How does an antibody grip a row of helices where small hydrophobic patches alternate with amides and charged side chains? That is the problem at this site on harbor seal (Phoca vitulina) leptin: covering the nonpolar surface also takes water away from polar groups, which then need new partners.

The leptin sequence: VPIQRVQDDTKTLIKTIITRINDISPPQGVCSRPRVAGLDFIPRVQSVRTLSGMDQILATYQQILTSLQSRSVVQIANDLANLRALLRLLASAKSCPVPRARGSDTIKGLGNVLRASVHSAEVVALSRLKAALQDMLRQLDRNPGC

The starting Fv: VH: QVQLQESGPGLVKPSETLSLTCTVSGFSVSDYFWHWVRQAPGKGLEWLGVINDQGSAQYNTPFTSRLTISVDTSKNQFSLKLSSVTAADTAVYYCARLSVFEGSHWGQGTLVTVSS VL: EIVLTQSPDFQSVTPKEKVTITCRASQSISKFLHWYQQKPDQSPKLLIKHASTSVSGIPSRFSGSGSGTDFTLTINSLEAEDAATYYCQQDRLLPYTFGQGTKLEIK

Here is the predicted structure of the unmutated complex.
Amino acid sequence: VPIQRVQDDTKTLIKTIITRINDISPPQGVCSRPRVAGLDFIPRVQSVRTLSGMDQILATYQQILTSLQSRSVVQIANDLANLRALLRLLASAKSCPVPRARGSDTIKGLGNVLRASVHSAEVVALSRLKAALQDMLRQLDRNPGC
Amino acid sequence: QVQLQESGPGLVKPSETLSLTCTVSGFSVSDYFWHWVRQAPGKGLEWLGVINDQGSAQYNTPFTSRLTISVDTSKNQFSLKLSSVTAADTAVYYCARLSVFEGSHWGQGTLVTVSS
Amino acid sequence: EIVLTQSPDFQSVTPKEKVTITCRASQSISKFLHWYQQKPDQSPKLLIKHASTSVSGIPSRFSGSGSGTDFTLTINSLEAEDAATYYCQQDRLLPYTFGQGTKLEIK
């Protein structure tokens, strides 16, 4: 499998997700601050240099967005699932173990809390997800490890 | 290759429940979101709903009281149940993965006729 | 709900002609508009994604343009095999919606 084609497709999907986020999320706001009350369970941006680390971050965001059940984020959550599939192909092409992240146990069972704060959680989650995706674009050009 | 195949009865009586299954091959049903779309004869396409990777569904507004979408990971299938059907529910029913990044993936469709 | 209105509903066309189909959204959908072709007794086939991005395996005579609320599908040199019904579809918001369709027939 041509690794460059899989990498190109992965970057294209990341850019598409960023475009969806930009379309529905106003810029700036409280979501970029180090701490937002009641929303600390949403991961803050960390640079991740491995495919398995990227998969864990994406699994966590997929779980968060899916739990919100907001009409505006459903396609973004679907695209995250497709992005993780491309990361599995990339891992296979590099002879890495296939990433199998399950999402965060911390987020499990938080559906009622998330739905009670849907607007704030959505804003923070999308802003932080966008930043994570921008970092992943950079890291994919730097030949990430397994 | 990803393939989706609808199955189920082609004839359903009014007031009963229409039940269809989509069998997925080439992907794990738990890895993606899955959609149902229908098309009445001679009419356009109508989106019915989606089921996410956690087994929760969202439905188009007219169907929220009658439609259930579910997933069976052990059989790699997802399913549709539409209760209290009328002749207006006669349509070709498609299962689909509505992601456009690698092209869309649709089943071939199955006609369900609601008739006495 | 985002309503997609196509124009025309029906067009009878001669091979080799340029064909233009429009789709107007009731509110902005950015570029999240896709075009499908459906031949009789077949499932829909994706032609153009994200308003203007080509799809692998689709002839280059098919192109798309637009953003926001106004979108166009163009077939630059119609071939007999292009007789079909064409749908636009948006995935910016639930519920996902389709245009009512444009049927093209060959004279």
């Amino acid at each position: 499998v041509p690794i460059q084609r899989v990498q190109d497709d992965t970057k294209t999907l990341i850019k598409t997700i960023i475009t969806r986020i930009n379309d529905i999320s106003p810029p700036q706001g409280v979501c970029s601050r180090p701490r937002v009350a009641g929303l600390d369970f949403i991961p803050r941006v960390q640079s991740v240099r491995t495919l398995s680390g990227m998969d864990q971050i994406l699994a966590t965001y997929q779980q968060i967005l899916t739990s919100l059940q907001s009409r505006s984020v459903v396609q973004i959550a679907n695209d995250l699932a497709n992005l993780r599939a491309l990361l599995r192909l990339l891992a296979s092409a590099k002879s890495c173990p296939v990433p199998r992240a399950r999402g965060s146990d911390t987020i499990k069972g938080l559906g009622n809390v998330l739905r009670a704060s849907v607007h704030s959680a959505e804003v923070v989650a999308l802003s932080r997800l966008k930043a994570a995706l921008q970092d992943m674009l950079r890291q994919l050009d730097r030949n990430p490890g397994c | 290759q990803v393939q989706l195949q609808e199955s189920g009865p082609g004839l359903v009586k009014p007031s009963e429940t229409l039940s269809l299954t989509c069998t997925v091959s080439g992907f794990s049903v738990s890895d993606y979101f899955w959609h149902w779309v229908r098309q009445a004869p001679g009419k356009g396409l109508e989106w019915l709903g989606v089921i996410n990777d956690q087994g929760s569904a969202q439905y188009n507004t007219p169907f929220t009281s009658r439609l259930t979408i579910s997933v069976d990971t052990s059989k790699n299938q997802f399913s549709l149940k539409l209760s209290s059907v009328t002749a207006a529910d006669t349509a070709v029913y498609y299962c689909a993965r509505l992601s456009v990044f690698e092209g869309s993936h649709w089943g071939q469709g199955t006609l369900v006729t609601v008739s006495s | 709900e985002i309503v997609l209105t196509q124009s025309p509903d029906f067009q009878s066309v001669t091979p080799k002609e340029k064909v233009t189909i429009t789709c107007r959204a009731s509110q902005s959908i950015s570029k999240f508009l896709h075009w499908y072709q459906q031949k009789p007794d077949q499932s829909p086939k994706l032609l153009i994604k994200h308003a203007s991005t080509s799809v692998s395996g689709i002839p280059s005579r098919f192109s798309g343009s637009g953003s926001g609320t106004d979108f166009t599908l163009t077939i630059n040199s119609l071939e007999a095999e292009d007789a079909a019904t064409y749908y636009c579809q948006q995935d910016r918001l639930l519920p996902y919606t389709f245009g009512q369709g444009t049927k093209l027939e060959i004279k």

Every structure and binding outcome here comes from prediction, and none has been measured. Numbering is sequential along each chain; antibody residues carry VH or VL, and all others are leptin's.

At the start, VH Phe33 rests on leptin Val74, Ala77 and Asn78, while VH Arg97 and VH Ser99 hydrogen-bond to Asn82. Salt bridges join VH Asp31 to Arg88, VL Asp91 to Arg20, and VL Arg92 to Asp23. Each variant is built on the best design so far, the incumbent, and compared with it.

Predicted affinity for the VH p.Asn52Ser + VH p.Ser99Asp + VH p.Glu102Gln + VL p.Val55Met variant goes up. In CDR-H3, VH Asp99 keeps serine's hydrogen bond to Asn82 and adds packing, although VH Arg97 loses its bond there. VH Ser52 eases away from Thr66, VH Gln102 grazes Leu86 as glutamate did, and VL 55 remains outside the interface. The closer fit at Asn82 is a plausible cause, but is not isolated. All four substitutions carry forward.

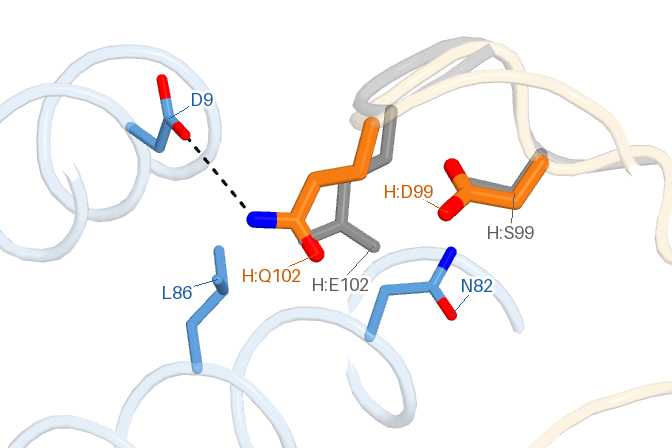
VH p.Glu102Gln + VH p.Ser99Asp near leptin Asp9, Asn82 and Leu86, with old side chains gray, new ones orange and leptin residues blue. Here and below, any dashes link polar atoms that lie close in one sampled model; some don't hold up in repeat predictions, and the text doesn't count them.

The VH p.Phe33His + VL p.Ser30Trp + VL p.Asp91Ala + VL p.Arg92Gln variant is predicted to bind far less strongly than the incumbent. No reliable pose emerges, so only the old contacts can be interpreted. The substitutions remove the charges paired with Arg20 and Asp23, put a polar ring where phenylalanine covered Ala77, Asn78 and Ala81, and add bulk beside Asp23. Any of these could contribute.

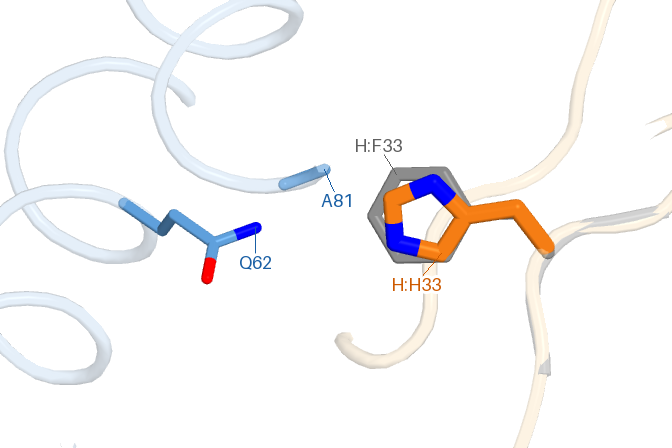
VH p.Phe33His near leptin Gln62 and Ala81, with the old binder laid onto the new pose.

VH p.Asp53Gln likely leaves modelled complex formation unaffected. This CDR-H2 position hydrogen-bonds to Gln62 with either side chain, suggesting that the negative charge is dispensable. The incumbent stays.

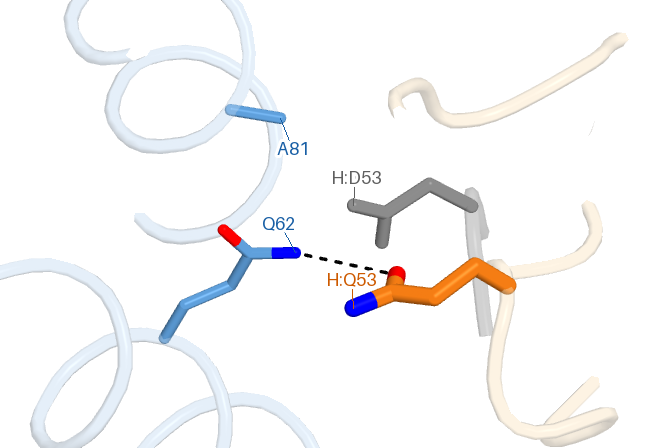
VH p.Asp53Gln with leptin Gln62 and Ala81.

Predicted affinity for VH p.Asp53Asn + VH p.Gln58Asn + VL p.Ser54Leu + VL p.Tyr96Trp stays about the same. VH Asn53 preserves the Gln62 bond, the shorter VH Asn58 loosens its contact with Val74, and VL 54 still has no steady partner. VL Trp96 lies against Gln75 without tyrosine's hydrogen bond. A new salt bridge from VH Asp31 to leptin Arg102 may offset the losses. Nothing is kept.

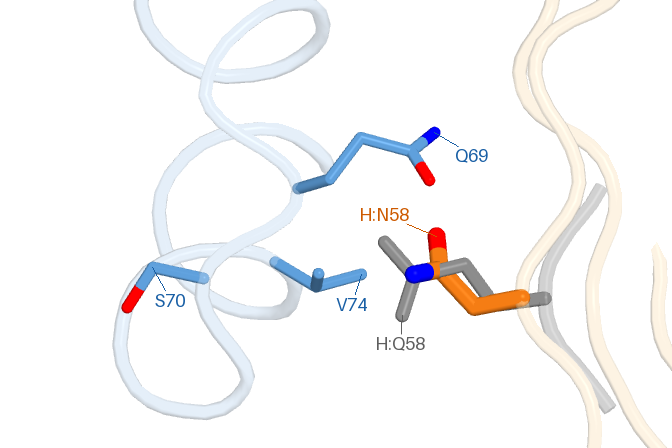
VH p.Gln58Asn with leptin Gln69, Ser70 and Val74.

In the model, the VH p.Gln102Asn variant seems to bind less strongly than the incumbent, and it is dropped. Glutamine only grazes Leu86, and asparagine grazes Leu86 and Asn82, so local contacts do not explain the decline. Farther off, packing is lost between VL Phe32 and Thr19 and between VL Tyr96 and Gln75, though other contacts form.

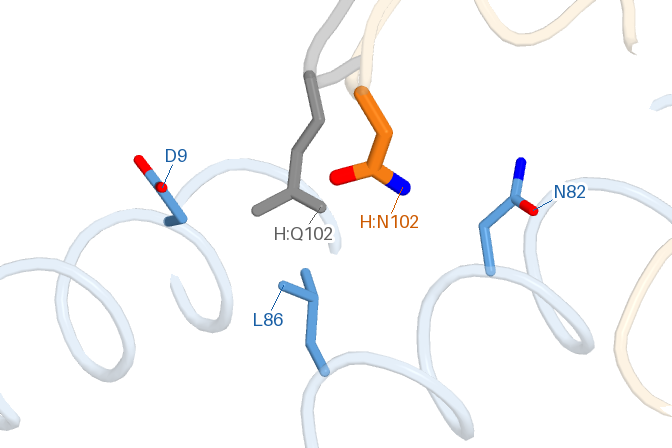
VH p.Gln102Asn with leptin Asp9, Asn82 and Leu86.

VL p.Ser30Asn is expected to favor complex formation slightly. Serine at this CDR-L1 position hardly reaches Asp23, whereas asparagine sits against it and makes a hydrogen bond. The longer side chain presumably brings a donor within range of the carboxylate. VH Phe101 also picks up Leu86, and this variant becomes the incumbent.

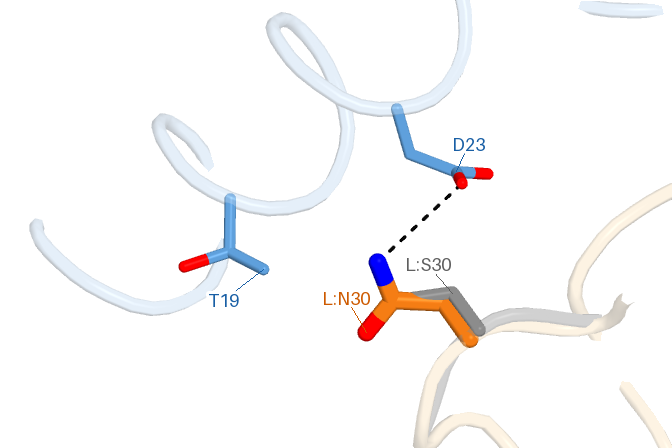
VL p.Ser30Asn with leptin Thr19 and Asp23.

Computed affinity for VH p.Tyr32Phe + VL p.Asn30Ser + VL p.Lys31Phe + VL p.Tyr96Trp is essentially unchanged. VH Phe32 keeps Ala85 but releases Asn82, VL Ser30 gives up Asp23, and VL Phe31 merely skims Thr16 and Thr19. VL Trp96 holds Gln75 as tyrosine did. Gains elsewhere, including a hydrogen bond from VH His35 to Asn78, may compensate. The incumbent stands.

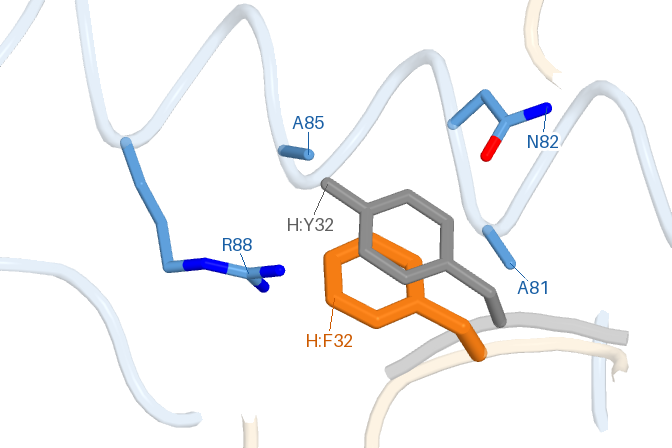
VH p.Tyr32Phe with leptin Ala81, Asn82, Ala85 and Arg88.

Alone, VH p.Tyr32Phe is predicted to bind about as strongly as the incumbent and is not adopted. The CDR-H1 ring again stays on Ala85 and leaves Asn82, so the hydroxyl appears to contribute little.

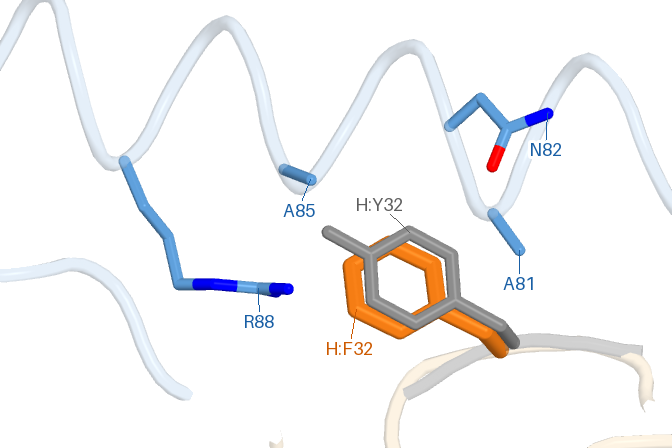
VH p.Tyr32Phe beside leptin Ala81, Asn82, Ala85 and Arg88.

VH p.Gln58Asn likely makes no real difference to modelled complex formation. In this incumbent, glutamine only brushes the Gln69 to Arg71 loop and Val74; asparagine still brushes Arg71 and Val74. There is probably little to lose by shortening it, and glutamine remains.

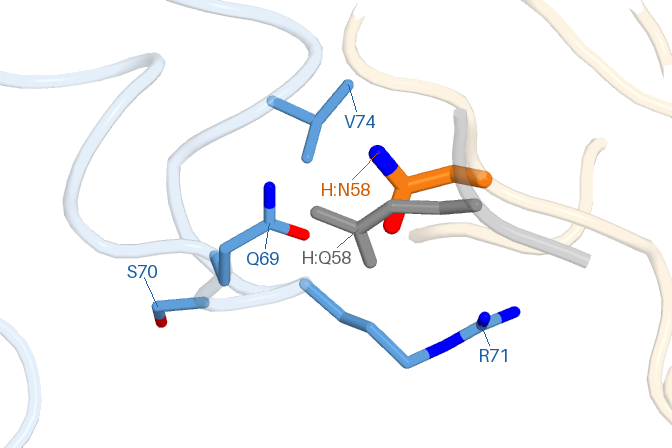
VH p.Gln58Asn with leptin Gln69, Ser70, Arg71 and Val74.

Predicted affinity for VH p.Tyr32Phe + VH p.Ser52Gln + VH p.Asp99Ser + VL p.Asn30Ser goes down. VH Ser99 still bonds to Asn82 but no longer nestles against it, and VL Ser30 loses the Asp23 bond. VH Gln52 gains contact with Thr66, while VH Phe32 again leaves Asn82. Since the VH 32 and VL 30 changes have appeared in a neutral variant, suspicion falls on VH 99, VH 52 or the combination. None is retained.

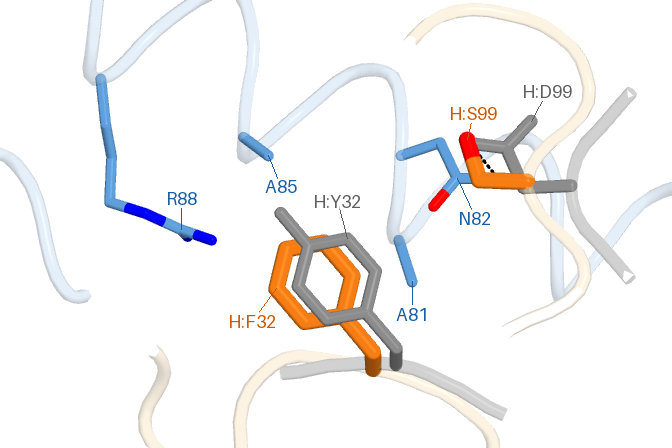
VH p.Tyr32Phe + VH p.Asp99Ser with leptin Ala81, Asn82, Ala85 and Arg88.

The VH p.Tyr59Gln variant seems, by prediction, to bind about as strongly as the incumbent, which stays. This CDR-H2 residue bonds to Arg71 through its backbone both before and after, which probably explains why the side chain matters little.

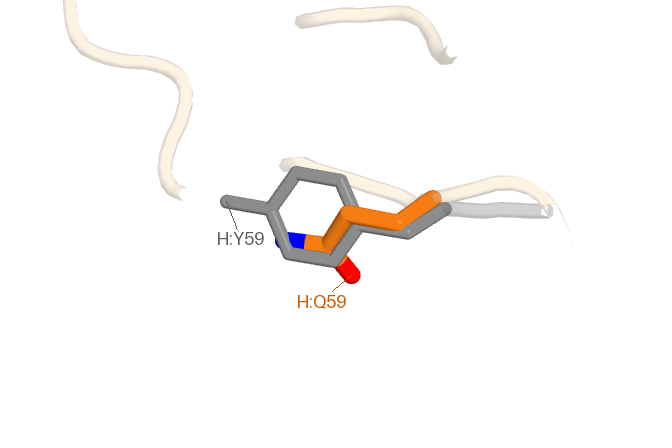
VH p.Tyr59Gln, with no leptin residue close enough to be drawn.

VH p.Phe33Gln + VH p.Gln54Thr + VH p.Gln58Ile + VL p.Leu93Ser is expected to disfavor complex formation. VH Phe33 spans Val74, Ala77, Asn78 and Ala81, but glutamine holds only Asn78, adding a backbone hydrogen bond. VL Ser93 loses leucine's contact with Ser72, while VH 54 and VH 58 remain marginal. Uncovering the largely nonpolar patch is a plausible cost, consistent with the histidine variant, although neither tests VH 33 alone. The variant is discarded.

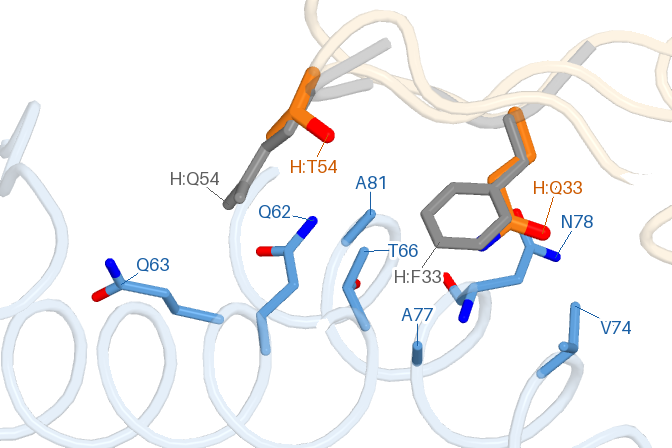
VH p.Phe33Gln + VH p.Gln54Thr with leptin Gln62, Gln63, Thr66, Val74, Ala77, Asn78 and Ala81.

Predicted affinity for VH p.Ser28Leu + VH p.Tyr32Phe + VH p.Asp53Asn + VL p.Tyr96Arg rises slightly. VH Leu28 just reaches leptin Arg100, where serine had no steady contact. VH Phe32 keeps Ala85 and VH Asn53 keeps Gln62. In CDR-L3, VL Arg96 preserves the Gln75 hydrogen bond without the ring's packing. Elsewhere, VH Gln58 settles onto Val74 and VH Gln102 onto Leu86. No single contact clearly explains the gain, and all four substitutions enter the incumbent.

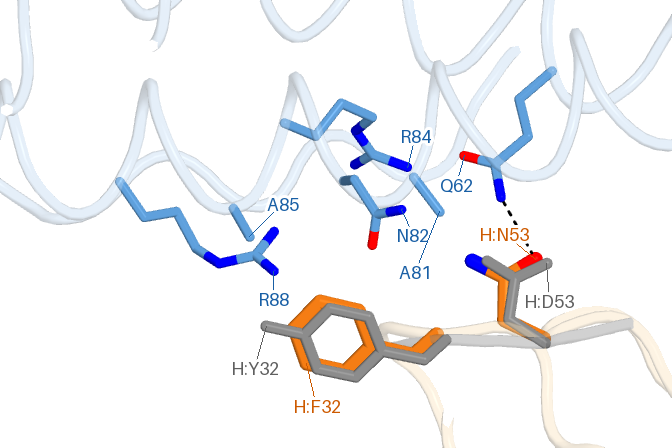
VH p.Tyr32Phe + VH p.Asp53Asn with leptin Gln62, Ala81, Asn82, Arg84, Ala85 and Arg88.

The VL p.Phe32Tyr variant is modelled as binding less strongly than the incumbent. Phenylalanine lies across Thr19 and Arg20; tyrosine stays on Arg20 and bonds to its backbone but leaves Thr19, and VL Arg92 loses its packing against Asp23. The new bond may not repay the cost of desolvating a hydroxyl and disturbing its neighbors. Phenylalanine stays.

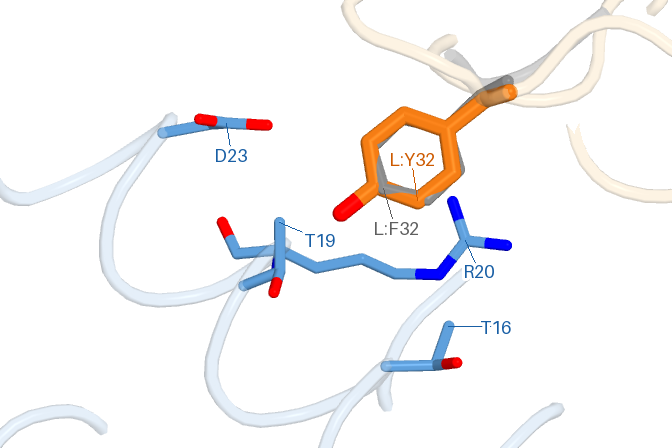
VL p.Phe32Tyr with leptin Thr16, Thr19, Arg20 and Asp23.

VH p.Phe32Leu + VH p.Val50Trp + VH p.Arg97Ala + VH p.Gln102Leu likely leaves predicted complex formation unaffected. VH Trp50 covers Val74, Gln75 and Asn78, where valine scarcely met Val74, and VH Leu102 keeps Leu86. Against that, VH Leu32 loosens from Ala85, and both VH 97 and VH 99 lose their bonds to Asn82. Added packing may balance lost polar contacts, and the incumbent is unchanged.

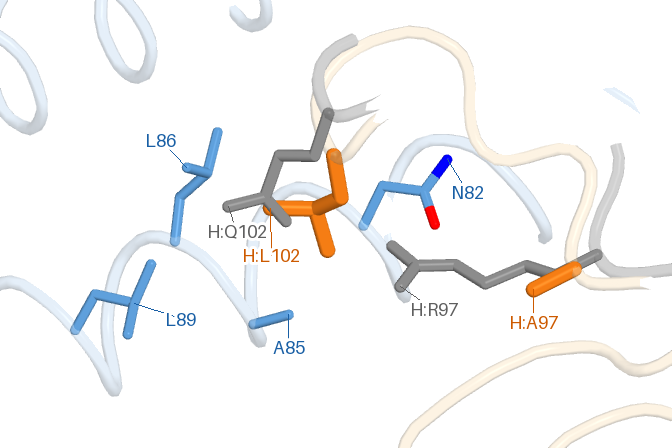
VH p.Gln102Leu + VH p.Arg97Ala with leptin Asn82, Ala85, Leu86 and Leu89.

The best design overall is therefore VH p.Ser28Leu + p.Tyr32Phe + p.Asn52Ser + p.Asp53Asn + p.Ser99Asp + p.Glu102Gln, paired with VL p.Ser30Asn + p.Val55Met + p.Tyr96Arg. Its predicted binding is far better than that of the start, and its interface is modelled with confidence.

Its sequence: VH: QVQLQESGPGLVKPSETLSLTCTVSGFLVSDFFWHWVRQAPGKGLEWLGVISNQGSAQYNTPFTSRLTISVDTSKNQFSLKLSSVTAADTAVYYCARLDVFQGSHWGQGTLVTVSS VL: EIVLTQSPDFQSVTPKEKVTITCRASQSINKFLHWYQQKPDQSPKLLIKHASTSMSGIPSRFSGSGSGTDFTLTINSLEAEDAATYYCQQDRLLPRTFGQGTKLEIK

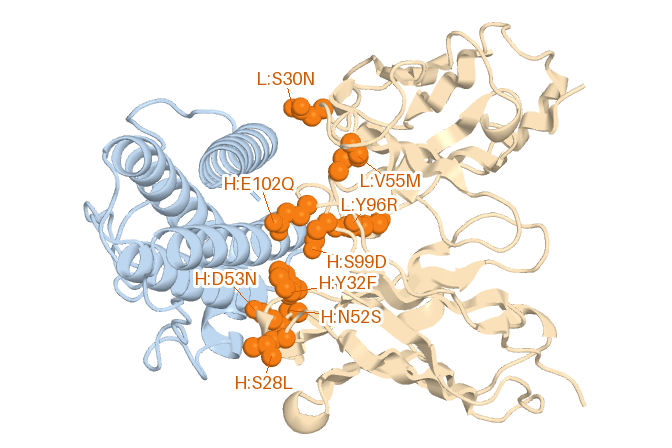
The whole final complex, with leptin pale blue, the Fv pale orange and side chains that differ from the start as orange spheres.

The predictions favor nonpolar rings on leptin's helices, flanked by polar groups of suitable reach. The rings are VH Phe33 over Ala77, Asn78 and Ala81, VH Phe101 by Leu13, VL Phe32 across Thr19 and Arg20, and phenylalanine or tyrosine at VH 32 over Ala85. Charges are matched, with VH Asp31 facing Arg88 and Arg100, VL Asp91 facing Arg20, and VL Arg92 facing Asp23. Asparagine at VL 30 adds a modest predicted benefit at Asp23, and aspartate at VH 99 appears to suit Asn82, though it is only tested in combination.

There is latitude at VH 53, where an acid or an amide can bond to Gln62, at VL 96, where several hydrogen-bond donors can meet Gln75, and at VH 58 and VH 59. The predictions argue directly against adding a hydroxyl at VL 32 or shortening VH Gln102 to asparagine. From grouped substitutions, they also caution against making VH 33 polar or stripping the charges from VL 91 and VL 92.